Reshaping a minibinder against a DUF3846 protein

The binder covers a surface made of an exposed strand, its neighboring loops and a group of helices on the target, a DUF3846 domain-containing protein from Actinomycetes. The 71-residue binder lays its own short strand alongside the target's and rests two helices on the adjoining surface. Every structure here, and every gain, loss or tie in binding, is computed rather than measured.

Target: MNDLAGMQAAVGGYIQAIDLGPIASTFFVNEEGKITREPVNRRATLMWWLLNPSAVHMDVIVGPALLVGAPDEVGNSTDVPQDVTKLLFETKSYKAEFQTYDDSHRFYGNQRRFEDYFEAINHALGKAESWTAVQRCRVVPAED

Starting binder: MIRAVLLEADDDPDYSREFLALVFAARFATFRLREARRRGASRRELRELRELARIFRRRFSRLLRRRRRRQ

Predicted starting complex, target first:
Amino acid sequence: MNDLAGMQAAVGGYIQAIDLGPIASTFFVNEEGKITREPVNRRATLMWWLLNPSAVHMDVIVGPALLVGAPDEVGNSTDVPQDVTKLLFETKSYKAEFQTYDDSHRFYGNQRRFEDYFEAINHALGKAESWTAVQRCRVVPAED
Amino acid sequence: MIRAVLLEADDDPDYSREFLALVFAARFATFRLREARRRGASRRELRELRELARIFRRRFSRLLRRRRRRQ
């Protein structure tokens, strides 16, 4: 059984699903949130843009956003993957790392640390955009 | 019940308005860059449009940092 009523209550109305395929997850949001002028959801928007670059600066998530795991083969929602909850909600310190086109075997870091994943990823994406040699960037726990 | 995480929206309408305004400005700058590339615009015009996009990205980053200070 899908817990549709609980999800509708959490977002305050009928749900719209936003696929977060790379982390095997889904956001449920109120499909009428922009019509009712709900406030921007910064963390949900940044998470969505990270995983769906085509949405960057094209759309935003407003109002509460319920994160669940992607649906199983019969369509039921699943648990948020534990590595997602550990990285995004249970980690205290983060570092940005970069991989260049000319050295695809390792990531380079620096000494900067962030307490917030979304600050870290915003920094990483900004640096990767301005530095054309960067092929990939990532944000990982800083185990200092 | 499945393990889920509820992310609450920001409760600051001035921040939300500023966020949306910057998003729309960045969207428009991105559109201009894409159109200029399709037209085969000059190297000079492309450089100027890329710089404009960088300006909006930097302003967006500053807005995210201000969010932590607004209560």

Each step makes one change to the working design, the best binder so far.

Step 1. Is binding enhanced by S16T? Ser16, in the binder's first helix, touches target Val40 and hydrogen-bonds to its backbone. Prediction: No, it is essentially unaltered. Threonine keeps the packing but loses the hydrogen bond, which suggests that bond contributes little.

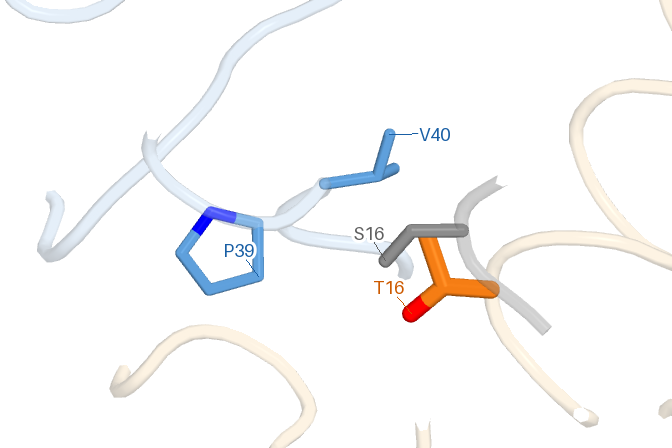
S16T beside target Pro39 and Val40, with the old side chain gray, the new one orange and target residues blue. Throughout, dashed lines are the polar contacts of just the one model drawn; the discussion ignores those that don't recur across predictions.

Step 2. Does binding rise after S16N, which replaces the same serine against target Val40 with a longer polar group? Prediction: No, it stays flat. Asparagine only grazes target Pro39 and Val40, and some contacts elsewhere lapse, so this position seems forgiving.

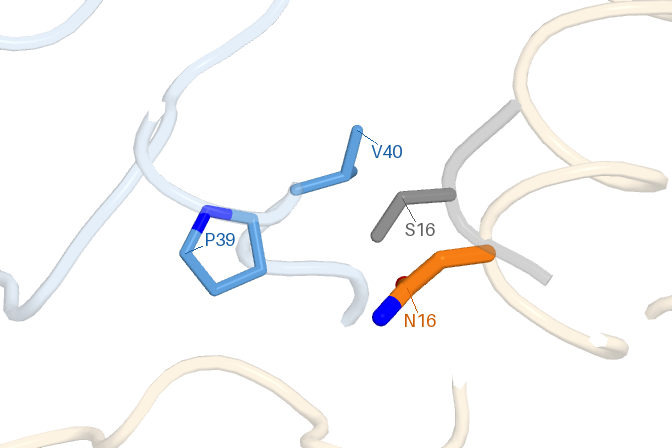
S16N with target Pro39 and Val40.

Step 3. Which binds more strongly, R67D or the working design? Binder Arg67, in the tail, lies against target Arg42, positive charge beside positive charge. Prediction: Neither; they look equivalent. Reversing the charge might be expected to ease repulsion, but the variant has no reliable pose to show what aspartate does.

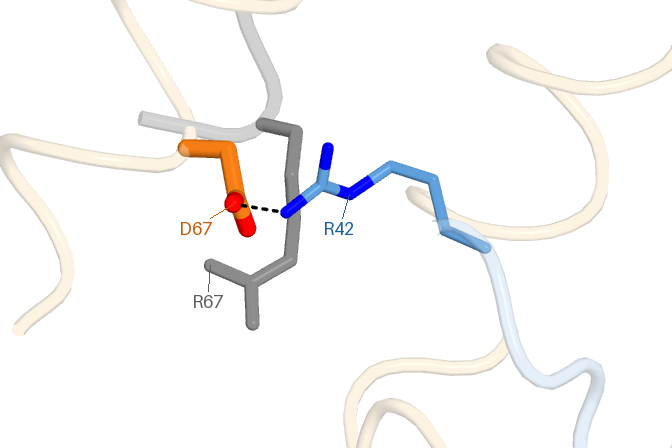
R67D with target Arg42.

Step 4. Is A9L deleterious to binding? Ala9, in the loop after the binder's strand, nestles against target Pro39, Asn41 and Gly63. Prediction: Yes, deleterious. The variant cannot be placed with confidence, though a plausible inference is that leucine is too bulky for this nook.

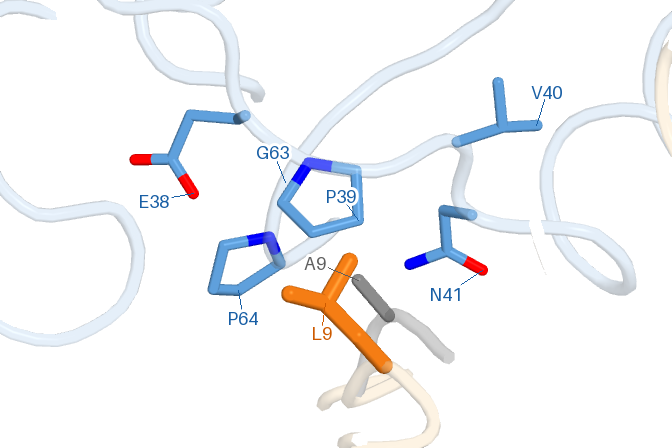
A9L among target Pro39, Asn41 and Gly63.

Step 5. Does R57Q enhance binding? Arg57, in the binder's second helix, rests on target Gly126. Prediction: No, binding is essentially unaltered. Glutamine's placement is uncertain, but the positive charge appears dispensable at this stage.

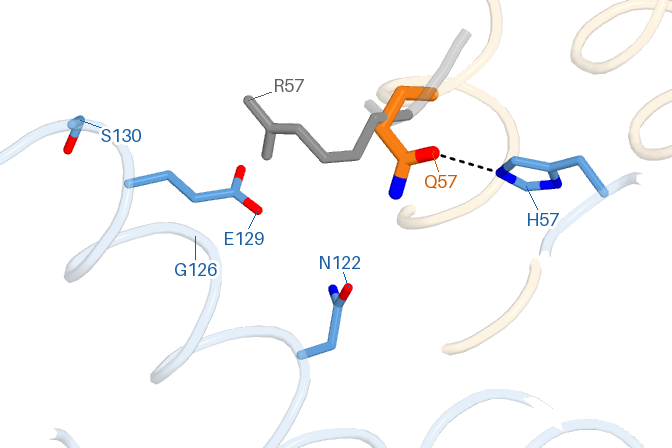
R57Q near target Asn122, Gly126 and Glu129.

Step 6. Does binding rise after L7F? Leu7, on the binder's strand, packs against target Phe27, Arg43, Ala44 and Phe89, while its backbone bonds to target Asn41 and Ala65. Prediction: Yes, it rises. Phenylalanine keeps both bonds and, among the packing partners, trades Phe89 for target Met47, Ala65, Leu67, Leu88 and Phe118. The ring probably fills this hydrophobic pocket more completely. L7F joins the working design.

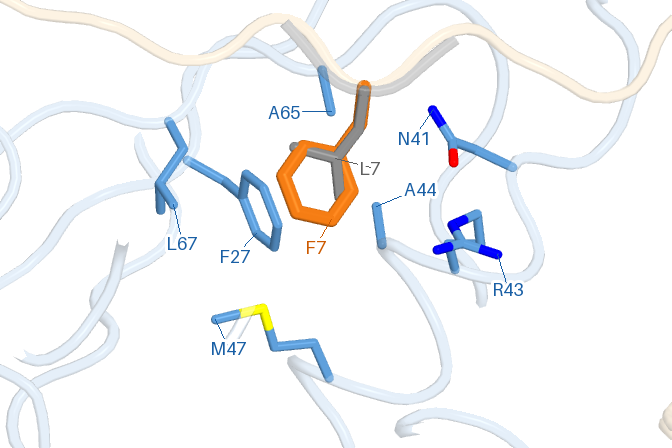
L7F among target Phe27, Arg43, Ala44, Met47 and Leu67.

Step 7. How does I2P rank against the working design? Ile2, near the binder's amino terminus, touches target Val68, Ser77 and Thr78. Prediction: They look equivalent. Proline gives up Val68, and binder Arg3 loses its salt bridge to target Asp79, so neither contact seems essential.

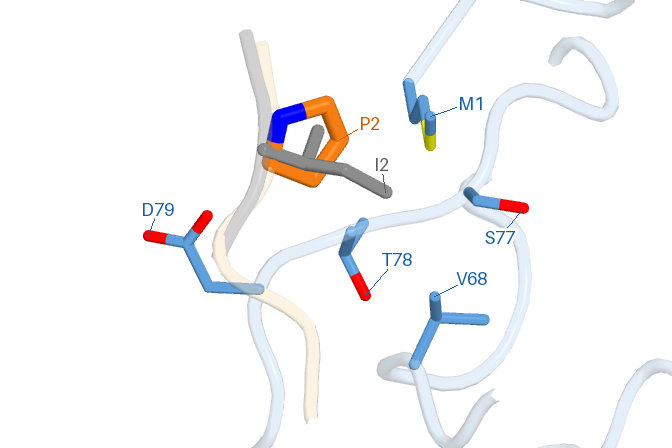
I2P with target Val68, Ser77, Thr78 and Asp79.

Step 8. Does F60I harm binding? Phe60, in the binder's second helix, now only brushes target His57 and Asn122. Prediction: No, it is highly advantageous. Isoleucine packs against Asn122. In the first helix, binder Phe19 reaches target Leu46 and binder Arg27 bonds to the backbone of target Val56, although a few other contacts go. The smaller, branched side chain may let both helices settle better. F60I is carried forward with L7F.

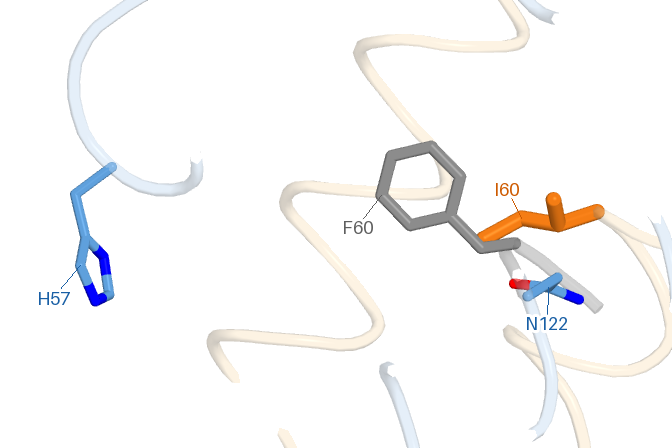
F60I with target His57 and Asn122.

Step 9. Is binding enhanced by L6I? Leu6, on the binder's strand, leans on target Leu66. Prediction: No, it is essentially unaltered. Isoleucine makes the same contact, so either hydrophobic shape seems to serve.

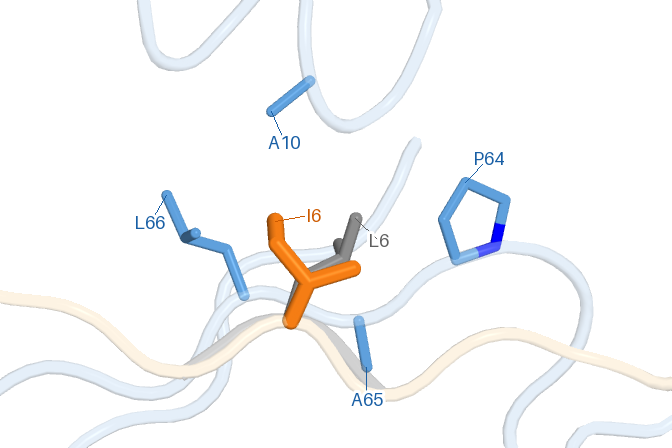
L6I with target Pro64, Ala65 and Leu66.

Step 10. Does binding rise after F7M? Binder Phe7 occupies the pocket that includes target Phe27, Met47, Leu67, Leu88 and Phe118. Prediction: No, it falls sharply. Methionine retains the backbone bonds and reaches target Phe89, but no longer packs on Ala65, Leu67, Leu88 or Phe118. A slender, flexible chain apparently cannot stand in for the broad ring.

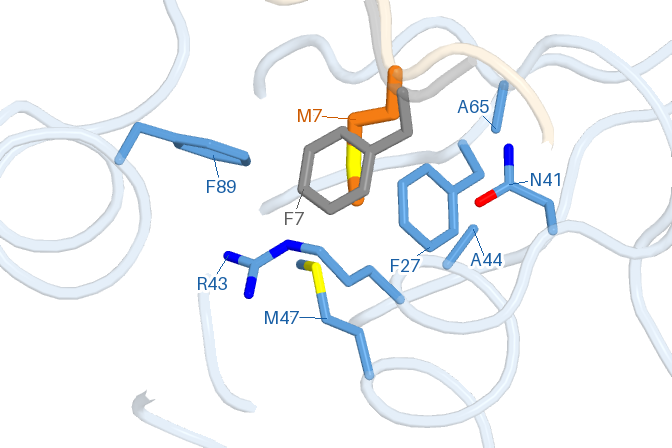
F7M among target Phe27, Met47, Ala65 and Phe89.

Step 11. Which binds more strongly, I2L or the working design, whose Ile2 lies on target Val68, Ser77 and Thr78? Prediction: Neither; they look equivalent. Leucine keeps the same partners, as suits so similar a side chain.

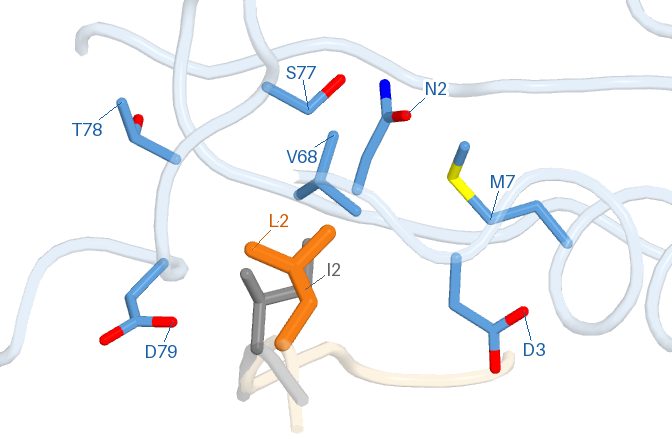
I2L with target Val68, Ser77 and Thr78.

Step 12. Is I60S deleterious? Binder Ile60 packs against target Asn122. Prediction: Yes, severely. No trustworthy pose emerges. Since isoleucine also outdoes phenylalanine, the site probably favors a medium-sized hydrophobic group, with serine too small and polar.

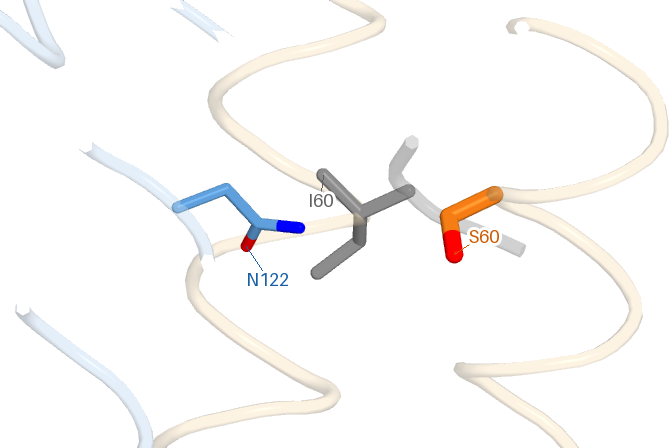
I60S, overlaid on the earlier pose, with target Asn122.

Step 13. Is binding enhanced by R57S? Binder Arg57 by now hydrogen-bonds to target Asn122, rests on Gly126 and forms a salt bridge with Glu129. Prediction: No, it is greatly diminished. Serine scarcely reaches Asn122 and Gly126, and the binder's first helix loses its contacts with target Leu46 and Val56. Glutamine's earlier tie suggests that length may matter more than charge, though that comparison predates arginine's added contacts.

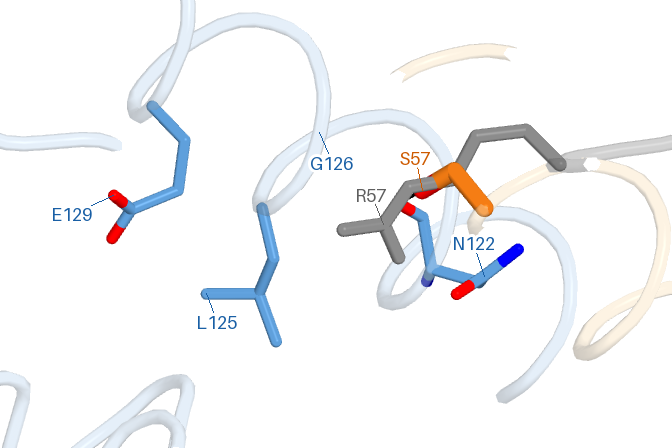
R57S with target Asn122, Gly126 and Glu129.

Step 14. Does binding rise after I2S, which puts a small polar group where binder Ile2 meets target Val68, Ser77 and Thr78? Prediction: No, it stays flat. Serine makes no lasting contact. With proline and leucine also tolerated, this side chain appears to add little.

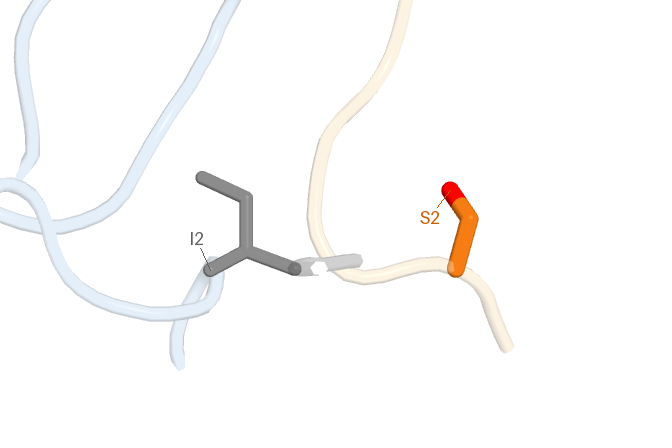
I2S, with the old binder overlaid on the new pose and no target residue close enough to draw.

Step 15. How does Y15F compare with the working design? Tyr15, in the binder's first helix, makes only glancing contact with target Arg42. Prediction: They look equivalent. Phenylalanine packs against Arg42 without evident benefit, and the hydroxyl seems unnecessary.

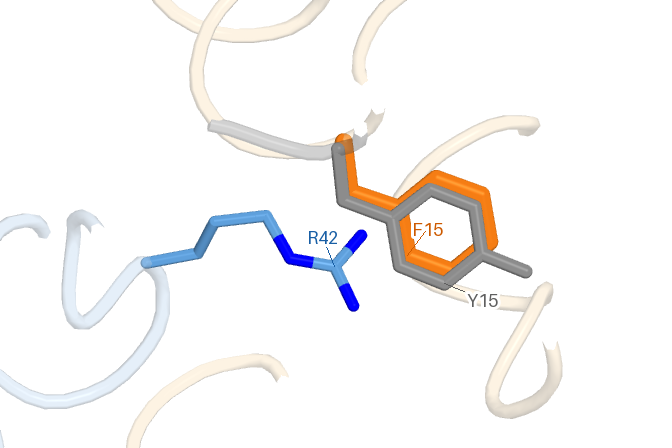
Y15F with target Arg42.

Step 16. Is F7P deleterious? Binder Phe7 fills the hydrophobic pocket and makes backbone bonds to target Asn41 and Ala65. Prediction: Yes, severely. The pose is unresolved, but proline lacks both the aromatic bulk and a backbone NH, so it likely disrupts pocket filling and strand pairing together.

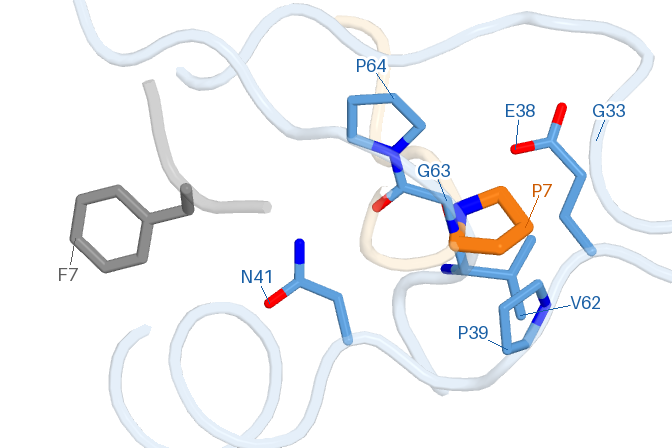
F7P, overlaid on the earlier pose, near target Pro39, Asn41 and Gly63.

Step 17. Does R65I enhance binding? Arg65, late in the binder's second helix, lies against target Glu119 and forms a salt bridge with it. Prediction: No, binding is greatly diminished. Isoleucine finds no stable partner, and binder Arg27 loses its bond to target Val56. Losing arginine's reach and complementary charge is the likely cause.

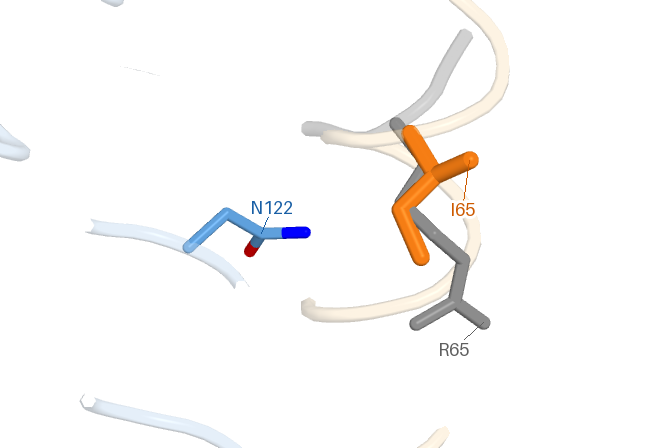
R65I, with the old binder overlaid on the new pose, near target Asn122.

Step 18. Does binding rise after L20D? Leu20, in the binder's first helix, packs against target Val40. Prediction: No, it falls steeply. Aspartate holds no consistent contact, the binder shifts, and binder Phe19 leaves target Arg42 and Leu46. A charged group probably suits this hydrophobic patch poorly.

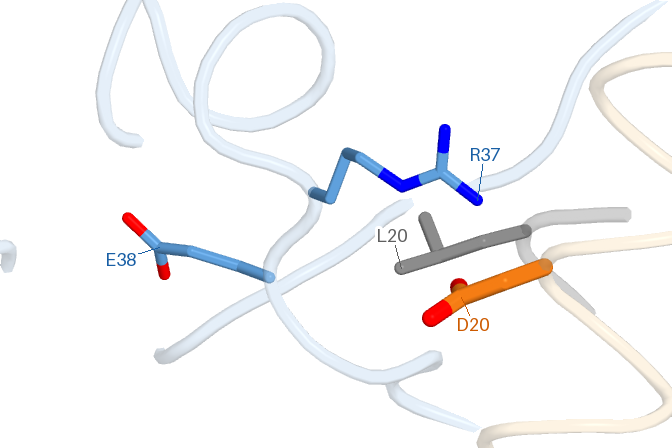
L20D, with the old binder overlaid on the new pose, near target Arg37 and Glu38.

Step 19. Which binds more strongly, M1F or the working design? Met1, the binder's first residue, has no persistent contact with the target. Prediction: The working design does. Phenylalanine has none either, so the contacts leave the loss unexplained.

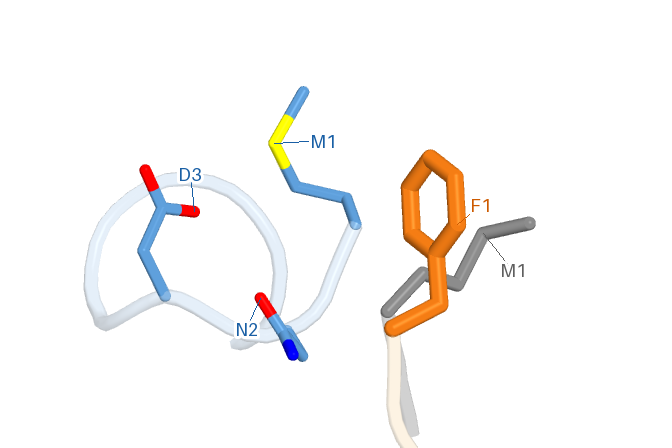
M1F near target Met1, Asn2 and Asp3.

The best design overall carries L7F and F60I. It is predicted to bind far better than the starting binder, with a confidently modelled interface.

Final binder: MIRAVLFEADDDPDYSREFLALVFAARFATFRLREARRRGASRRELRELRELARIFRRRISRLLRRRRRRQ

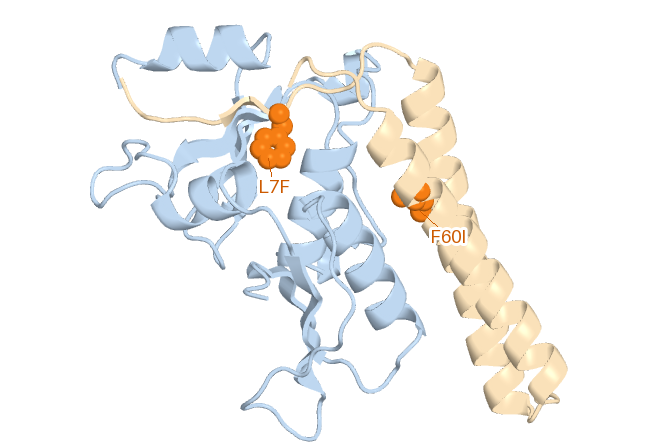
The final complex, with the target pale blue, the binder pale orange and the side chains that differ from the start as orange spheres.

What does this target want from a binder? The predictions favor a strand paired with target Ala65 and Leu67, with phenylalanine at binder position 7 filling the pocket around target Phe27, Met47, Leu88 and Phe118. On the binder's helices, they favor hydrophobic Leu20 against target Val40, compact Ile60 against target Asn122, a long polar side chain such as Arg57 near target Asn122 and Glu129, and Arg65 paired with target Glu119.

Binder positions 2, 6, 15, 16 and 67 tolerate the substitutions tried, with no predicted gain. The predictions argue against methionine or proline at binder position 7, leucine in place of the small Ala9, aspartate at 20, serine at 57 or 60, isoleucine at 65 and, for unclear reasons, phenylalanine at 1.